# Designing a minibinder against a phage protein

The target is a phage protein, and the sequence shown may be one domain of it.

Target sequence: MKHKLLKIANDLNTLIIYSKENVECSFETGVCEDEVILFFHHYSDEYNTEVKNILFAEYHTSEALHDKFELAKKVIKGECLIDE

Starting binder, 68 residues: LEEIFEQIEENLEILKRFGGTTLMEVVMFMMGVLERKVEEGDVSEEDKERARELKEEVEEVVEELNSN

A model of the two together, with the target as the first chain:
């Protein structure tokens, strides 16, 4: 599971760093008691909270992680918002 | 308004467990948005009290994280 999260983190950070879009986002890795969680944050005035996140955790299924990863890629490209 | 409360509360629980400077900043940012909406909007006294209590909880968590 941690190797899958590592690949997601590396791929998303690469996309964020080399993105040509002016998308306000950030990425963070958290660890507690040998459990890893990844946070992707996206800032937009279209959200009621003006920011939303996508969480990638070890307790998520492989299918959920894939769907979250695909969503995060679209958000970084400026193609959609988190949850729509 | 409920969505904003839920987002702050959910992220605060994650922050308590995993920490992180970026997540702390996001929670504080969301709290600022909530405070603005409470000030600008037609908000019930119940929701104003809930926002005040949530702000106290957020400040406690942030202070604890910054003390380490």
């Amino acid at each position: 599971m941690k190797h899958k999260l590592l690949k997601i983190a590396n791929d998303l950070n690469t996309l964020i760093i080399y993105s040509k879009e002016n998308v306000e986002c950030s990425f963070e890795t958290g660890v507690c008691e040998d459990e890893v969680i990844l946070f992707f944050h996206h800032y937009s005035d279209e959200y009621n909270t003006e920011v939303k996140n996508i969480l990638f955790a070890e307790y998520h299924t492989s299918e959920a992680l894939h769907d979250k990863f695909e969503l995060a890629k679209k958000v970084i490209k400026g193609e959609c918002l988190i949850d729509e | 308004l409920e969505e904003i409360f839920e987002q702050i509360e959910e992220n605060l629980e994650i922050l308590k467990r995993f920490g992180g400077t970026t997540l702390m900043e996001v929670v504080m940012f969301m709290m600022g948005v909530l405070e603005r909406k409470v000030e600008e909007g037609d908000v019930s006294e119940e929701d104003k009290e809930r926002a005040r209590e949530l702000k106290e909880e957020v400040e406690e968590v942030v202070e604890e994280l910054n003390s380490n």

Structures and outcomes alike are computed, not measured: a structure prediction model scores each interface, and every verdict on binding below rests on that score.

## F18 and L23 against the target's strands

What happens if two nonpolar binder residues change together, F18 near the end of helix 1 to leucine and L23 near the start of helix 2 to isoleucine (F18L/L23I)?

The double replacement is inferior by the score, so the starting design remains the reference. In that design, F18 rests against the target's C32, E35, I37 and F39, while L23 covers F39 and its backbone hydrogen-bonds to the target's E28. The model does not settle on a trustworthy placement for either new side chain. The contacts therefore cannot explain the result, nor say which replacement matters more.

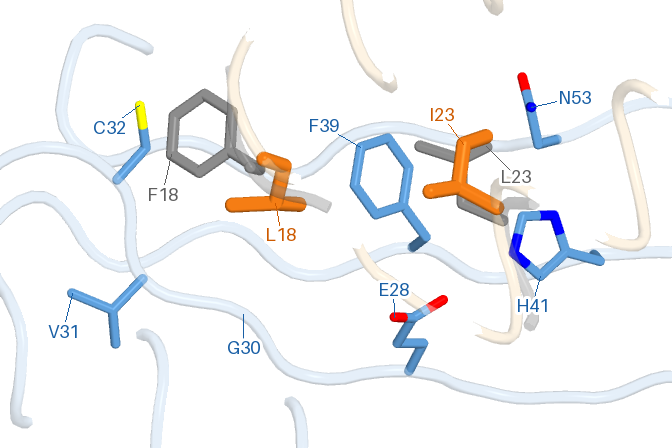
Close-up of F18L/L23I, with the old side chains in gray, the new ones in orange and the target's residues, among them E28, C32, F39 and H41, in blue. Dashes in these pictures mark polar contacts in a single prediction; the discussion ignores those that don't recur across predictions.

## The first turns of helix 2

Does it help to make helix 2 more polar at two places, with T22 becoming glutamine and F29 becoming threonine (T22Q/F29T)?

This version is superior by the score and becomes the reference. T22 already touches the target's E28 and hydrogen-bonds to it through its backbone. Q22 keeps both contacts and adds a hydrogen bond to the target's S26. F29 lies against the target's Y43, E50 and V51, and the smaller T29 still meets Y43 and V51. A plausible inference is that glutamine's longer polar side chain suits S26, but the two replacements arrive together, so neither can claim the gain.

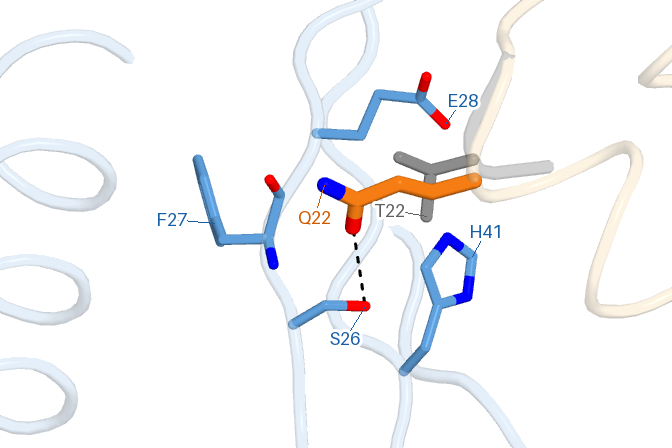
Close-up of T22Q beside the target's S26, F27, E28 and H41.

And if positive charge is placed on the same helix, with L23 becoming lysine and E25 becoming arginine (L23K/E25R)?

The change is expected to give a stronger binder, and the reference now carries both residues. K23 keeps the backbone hydrogen bond to the target's E28 and the contact with F39, then adds contact and a hydrogen bond with H41. At position 25, glutamate hardly meets the target's Y43, whereas arginine lies against it. Some contacts in helix 1 disappear, including the hydrogen bond from N11 to the target's N53. The new contacts at H41 and Y43 may outweigh those losses, though the step does not separate the two replacements.

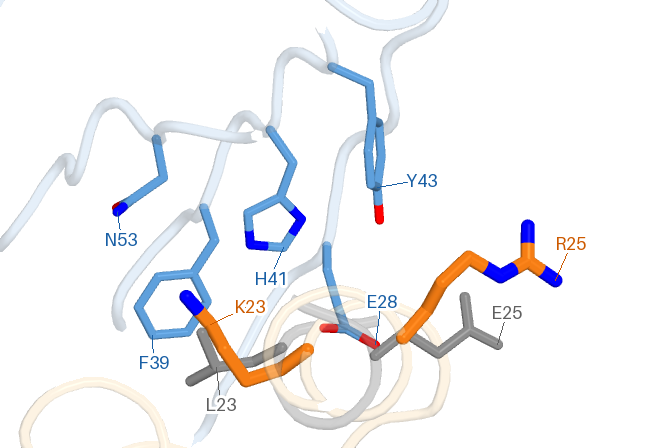
Close-up of L23K/E25R beside the target's E28, F39, H41, Y43 and N53.

## Helix 2 near V51, helix 1 near N48

What if position 23 returns to leucine while M30, two turns further along helix 2, becomes asparagine (K23L/M30N)?

By the score this is inferior, and the reference is unchanged. L23 keeps its place against the target's F39 and H41 but gives up the hydrogen bond to H41. M30 lies against the target's T49 and V51; N30 instead hydrogen-bonds to the backbone of T49 and no longer touches V51. Asparagine is shorter and more polar than methionine, so it is probably a poorer partner for a nonpolar valine. Whether that or the change at 23 does the harm is open at this point.

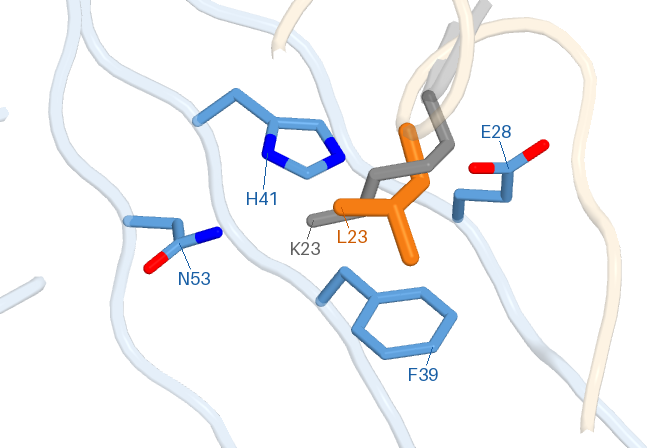
Close-up of K23L beside the target's E28, F39, H41 and N53.

Can the binder do with less nonpolar bulk, if I4 in helix 1 becomes asparagine and V26 in helix 2 becomes alanine (I4N/V26A)?

It can, according to the model: the pair is expected to make a stronger binder and joins the reference. I4 only rests against the target's N48, while N4 hydrogen-bonds to it, a natural match between two polar side chains. A26 is smaller than valine yet still touches the target's H41 and V51, and its backbone gains a hydrogen bond to Y43. The hydrogen bond from N11 to the target's N53 is also back. Which replacement contributes more is not resolved.

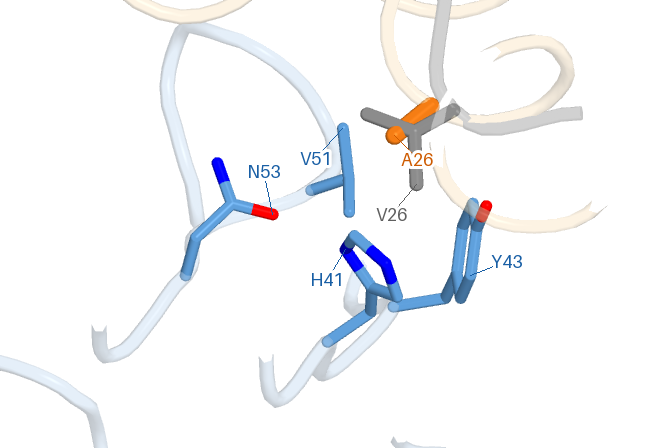
Close-up of V26A beside the target's H41, Y43, V51 and N53.

## Position 23, facing E28, F39 and H41

In this new reference, what does leucine do at position 23 when M28, elsewhere on helix 2, also becomes leucine (K23L/M28L)?

The score barely moves, and the reference stays as it is. K23 now forms a salt bridge with the target's E28 and lies against F39. L23 loses the salt bridge, keeps F39 and regains contact with H41; the backbone hydrogen bond to E28 is there either way. Position 28 has no steady contact with the target before or after. One reading is that the charge pairing and the added nonpolar contact are worth about the same here.

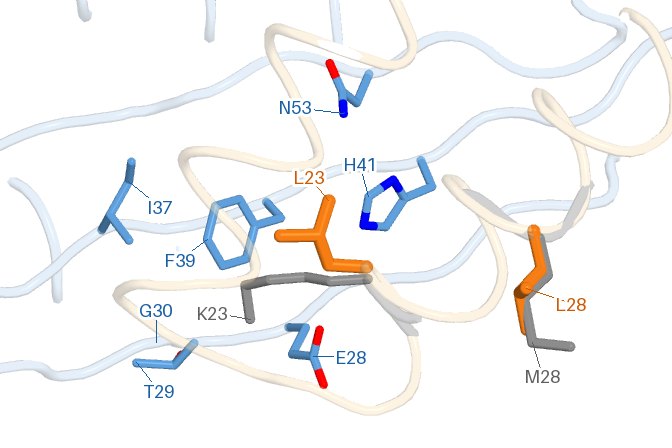
Close-up of K23L/M28L beside the target's E28, F39 and H41, with T29, G30, I37 and N53 nearby.

Does the answer shift if the same leucine comes with E56 in helix 3 becoming alanine (K23L/E56A)?

No real difference appears in the score, so the reference holds. L23 again exchanges the salt bridge with the target's E28 for contact with H41. Position 56 makes no steady contact with the target as glutamate or as alanine, so removing its charge alters nothing visible at the interface.

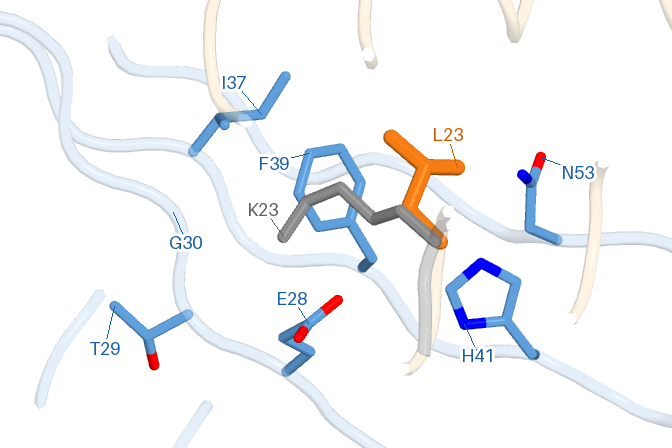
Close-up of K23L beside the target's E28, F39 and H41, with T29, G30, I37 and N53 nearby.

And if leucine at 23 is joined by a charge reversal late in helix 2, E39 to lysine, and by S67 becoming asparagine near the end of helix 3 (K23L/E39K/S67N)?

The two versions score about evenly, and the reference is kept. The exchange at position 23 is the familiar one: the salt bridge with the target's E28 goes, contact with H41 comes. Neither position 39 nor position 67 has a steady target contact in either form, which fits the lack of effect.

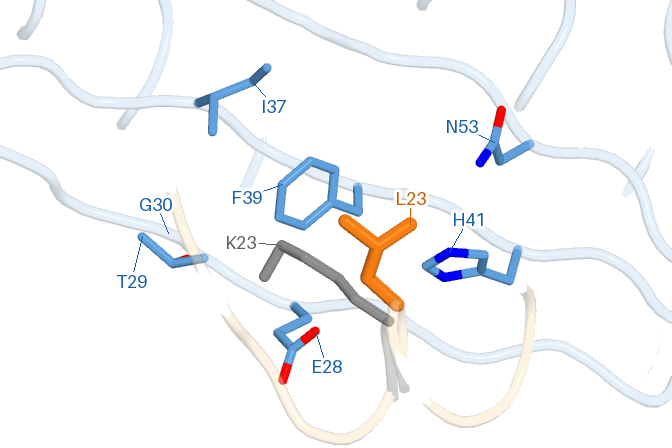
Close-up of K23L, here alongside E39K and S67N, beside the target's E28, F39 and H41, with T29, G30, I37 and N53 nearby.

## Helix 1 across from I37 and F39

What becomes of helix 1 if Q7 turns into methionine and F18 into leucine (Q7M/F18L)?

The result is far inferior by the score, and the reference stands. M7 still rests against the target's T49, as Q7 does. L18 keeps the target's V31, C32 and I37 and picks up F39, but loses G30 and E35. Leucine is smaller than phenylalanine and has no aromatic ring, so it may fill this site less well. That reading also fits the earlier step with F18L, although a second replacement is present both times.

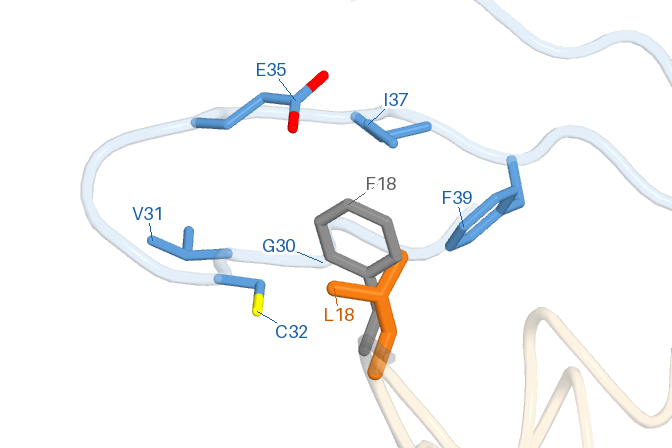
Close-up of F18L beside the target's G30, V31, C32, E35, I37 and F39.

What if helix 1 gains an aromatic ring one turn before F18, with I14 becoming phenylalanine, while K23 becomes leucine and D42, in the loop after helix 2, becomes asparagine (I14F/K23L/D42N)?

This design is expected to be a stronger binder and is the new reference. I14 touches only the target's F39, while F14 reaches I37, F39 and L55. L23 makes its usual exchange, giving up the salt bridge with the target's E28 for contact with H41, and position 42 has no steady target contact in either form. Since leucine at 23 leaves the score level in three steps with partners that do not touch the target, the larger aromatic side chain at 14 is the likeliest source of the gain. That remains an inference, because I14F is never tried alone.

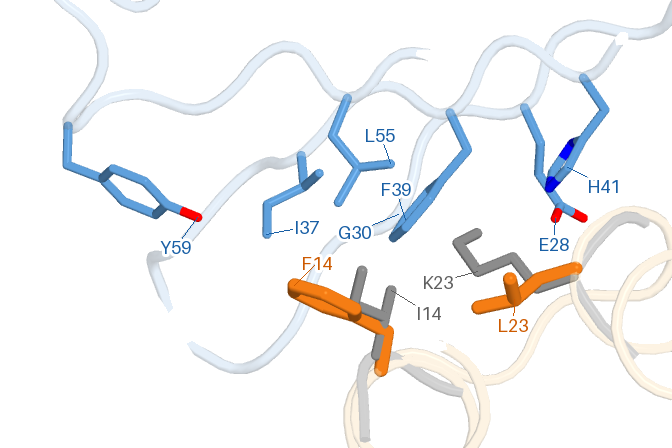
Close-up of K23L/I14F beside the target's E28, I37, F39, H41 and L55, with G30 and Y59 nearby.

## Helix 2 beside E50

How does the interface respond if G19, in the loop between helices 1 and 2, becomes lysine, while V33 becomes histidine and R36 becomes tyrosine in helix 2 (G19K/V33H/R36Y)?

By the score the triple replacement is far inferior, and the reference does not change. G19 is at most a marginal neighbor of the target's E28, and K19 makes no steady contact. H33 keeps valine's contacts with the target's T49 and E50 and adds a hydrogen bond to the backbone of N48. The clear loss is at position 36, where arginine forms a salt bridge with the target's E50 and tyrosine has no steady contact. Tyrosine carries no positive charge to pair with E50, which may account for much of the drop, though the other two replacements cannot be cleared.

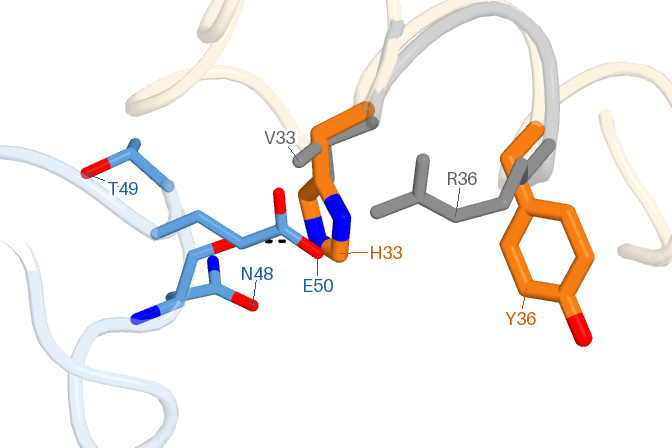
Close-up of V33H/R36Y beside the target's N48, T49 and E50.

## Helix 3 and the far part of helix 2

Does the end of helix 3 matter, if N66 becomes leucine and S67 becomes asparagine (N66L/S67N)?

The model sees next to no change, and the reference is retained. Neither position has a steady contact with the target, before or after. Even a switch from polar to nonpolar at 66 leaves the predicted interface as it was.

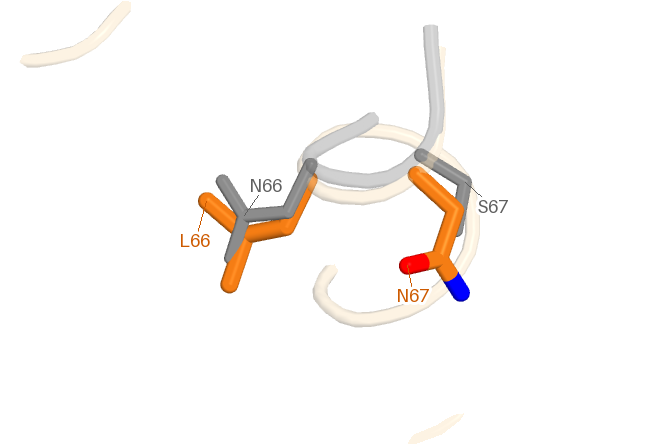
Close-up of N66L/S67N, where no target residue is close enough to be drawn.

And if S67N is paired instead with E39K, late in helix 2 (E39K/S67N)?

Again the score is essentially level, so nothing is carried forward. Reversing the charge at 39 creates no steady contact with the target, and neither does asparagine at 67. Both have appeared before, together with K23L, with the same lack of effect.

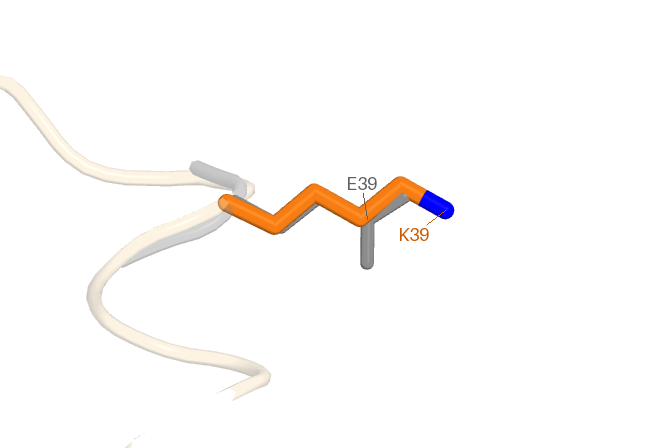
Close-up of E39K, where no target residue is close enough to be drawn.

## From E28 to V51

What if R17 in helix 1 becomes valine and T29 in helix 2 becomes aspartate (R17V/T29D)?

The pair is expected to be a much weaker binder, and the reference is kept. R17 forms a salt bridge with the target's E35; V17 rests against C32 instead. D29 gains a hydrogen bond to the target's Y43 but loses contact with V51. Around it, R25 no longer touches Y43, and the backbone hydrogen bond from A26 to Y43 is gone. Valine has no charge to offer E35, a likely part of the cost, but the share due to T29D is unknown.

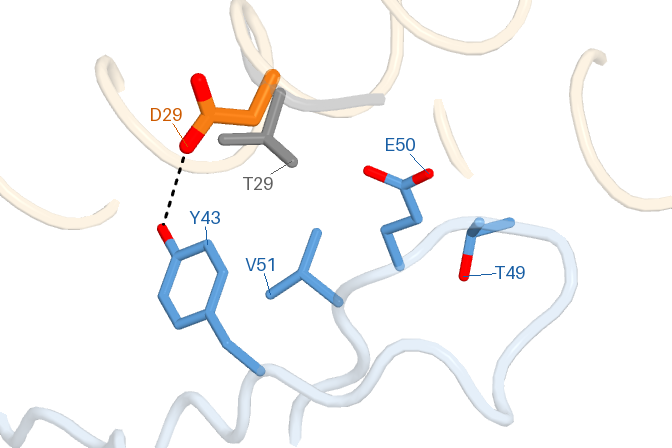
Close-up of T29D beside the target's Y43, T49, E50 and V51.

Could lysine stand in for F18, with R36 becoming glutamine in the same step (F18K/R36Q)?

The score falls far below that of the reference, which stays in place. F18 touches the target's G30, V31, C32, E35, I37 and F39. K18 keeps only G30 and F39 from that set, and adds contact and a salt bridge with E28. At position 36, the salt bridge with the target's E50 is lost, and glutamine finds no steady contact. A charged side chain is probably a poor substitute for an aromatic one beside V31 and I37, yet the loss at 36 may weigh as well.

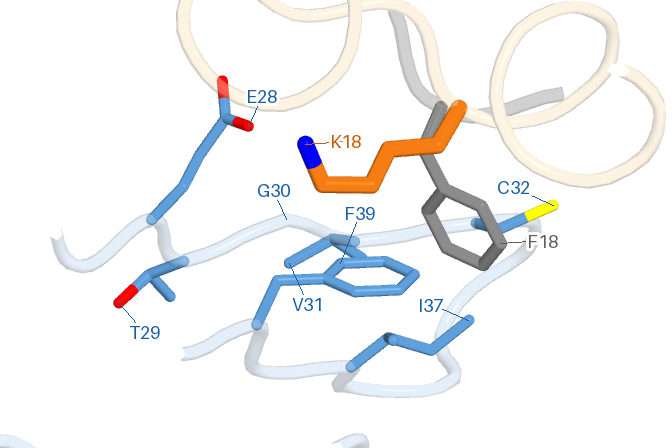
Close-up of F18K beside the target's E28, G30, V31, C32, I37 and F39, with T29 nearby.

What follows if E3, near the start of helix 1, becomes alanine and Q22, at the start of helix 2, becomes proline (E3A/Q22P)?

This version is inferior by the score, and the reference is unchanged. E3 hydrogen-bonds to the target's N48 and forms a salt bridge with K52; A3 does neither. P22 still touches the target's E28 but loses S26 altogether, along with the backbone hydrogen bond to E28. T21 beside it loses its own backbone hydrogen bond to E28, while Q7 gains hydrogen bonds to T49 and to the backbone of V51. Both new side chains are nonpolar where the old ones made polar contacts, which may be why the gains at Q7 do not make up the difference.

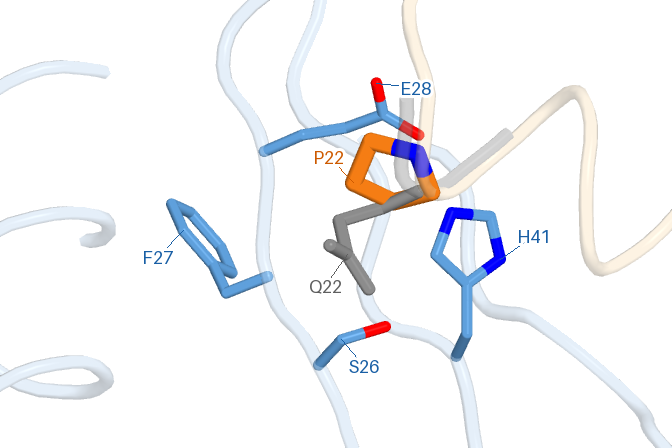
Close-up of Q22P beside the target's S26, F27, E28 and H41.

And if helix 2 takes asparagine at two positions, replacing M30 and R36 (M30N/R36N)?

The score is far inferior, and the reference keeps both original residues. M30 lies against the target's V51, while N30 shifts to T49. R36 gives up its salt bridge with the target's E50, and N36 has no steady contact. Asparagine is neither as nonpolar as methionine nor charged like arginine, so it likely serves both places poorly. The step does not divide the loss between them.

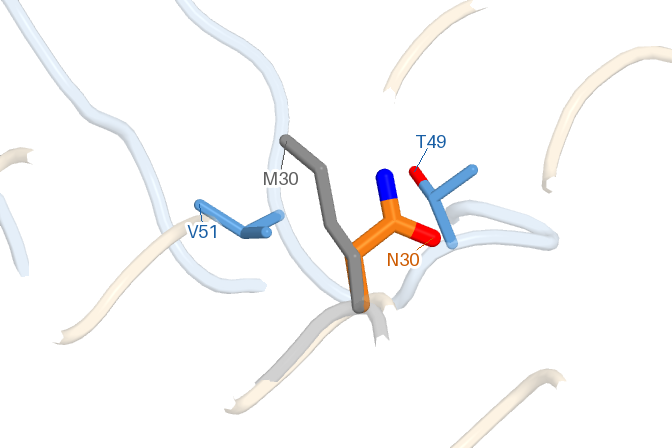
Close-up of M30N beside the target's T49 and V51.

## The best design

Which design comes out ahead? It is the one formed by I14F/K23L/D42N on top of the earlier accepted replacements. It differs from the starting binder by I4N, I14F, T22Q, E25R, V26A, F29T and D42N, with position 23 back at its original leucine. Its predicted interface is confident, and it is far superior to the start by the score.

Final binder: LEENFEQIEENLEFLKRFGGTQLMRAVMTMMGVLERKVEEGNVSEEDKERARELKEEVEEVVEELNSN

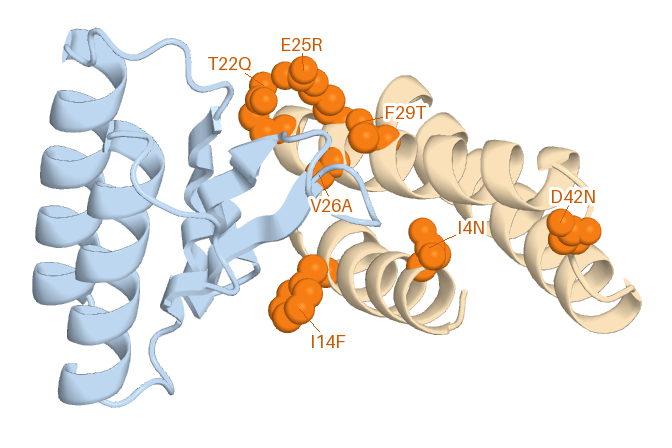
The whole final complex, with the target in pale blue, the binder in pale orange and the side chains that differ from the start as orange spheres.

## What this target wants from a binder

Which positions carry the interface, and what do they need? The predictions favor an aromatic center on helix 1. F18 sits among the target's G30, V31, C32, E35, I37 and F39, and every step that replaces it, with leucine or lysine, scores worse, though always with a partner. Phenylalanine at 14 probably extends this center toward L55.

Around it, the predictions favor charges that answer the target's own. R17 pairs with E35, R36 with E50, and E3 with K52. Each step that removes one of these loses ground, and all three steps that change R36 lose heavily, but none isolates the charge.

The start of helix 2 runs along the target's E28, held by backbone hydrogen bonds from residues 21 to 23. Glutamine at 22 adds S26, and proline there is best avoided. Position 23 accepts lysine or leucine about equally; isoleucine is tried only beside F18L, so its own effect is unclear. Further along, arginine at 25, alanine at 26 and threonine at 29 all belong to favored designs, so large nonpolar side chains are not required at 26 or 29. Aspartate at 29 appears only in a step that loses heavily.

Methionine at 30 is worth keeping against V51. Asparagine there scores worse twice, and since its first partner, K23L, later proves neutral, suspicion falls on M30N. Near N48, asparagine at 4 is a reasonable polar choice.

Where is there freedom? Positions 28, 39, 56, 66 and 67 touch nothing steadily, and the replacements tried there leave the score level. They are better used for other needs than for seeking affinity.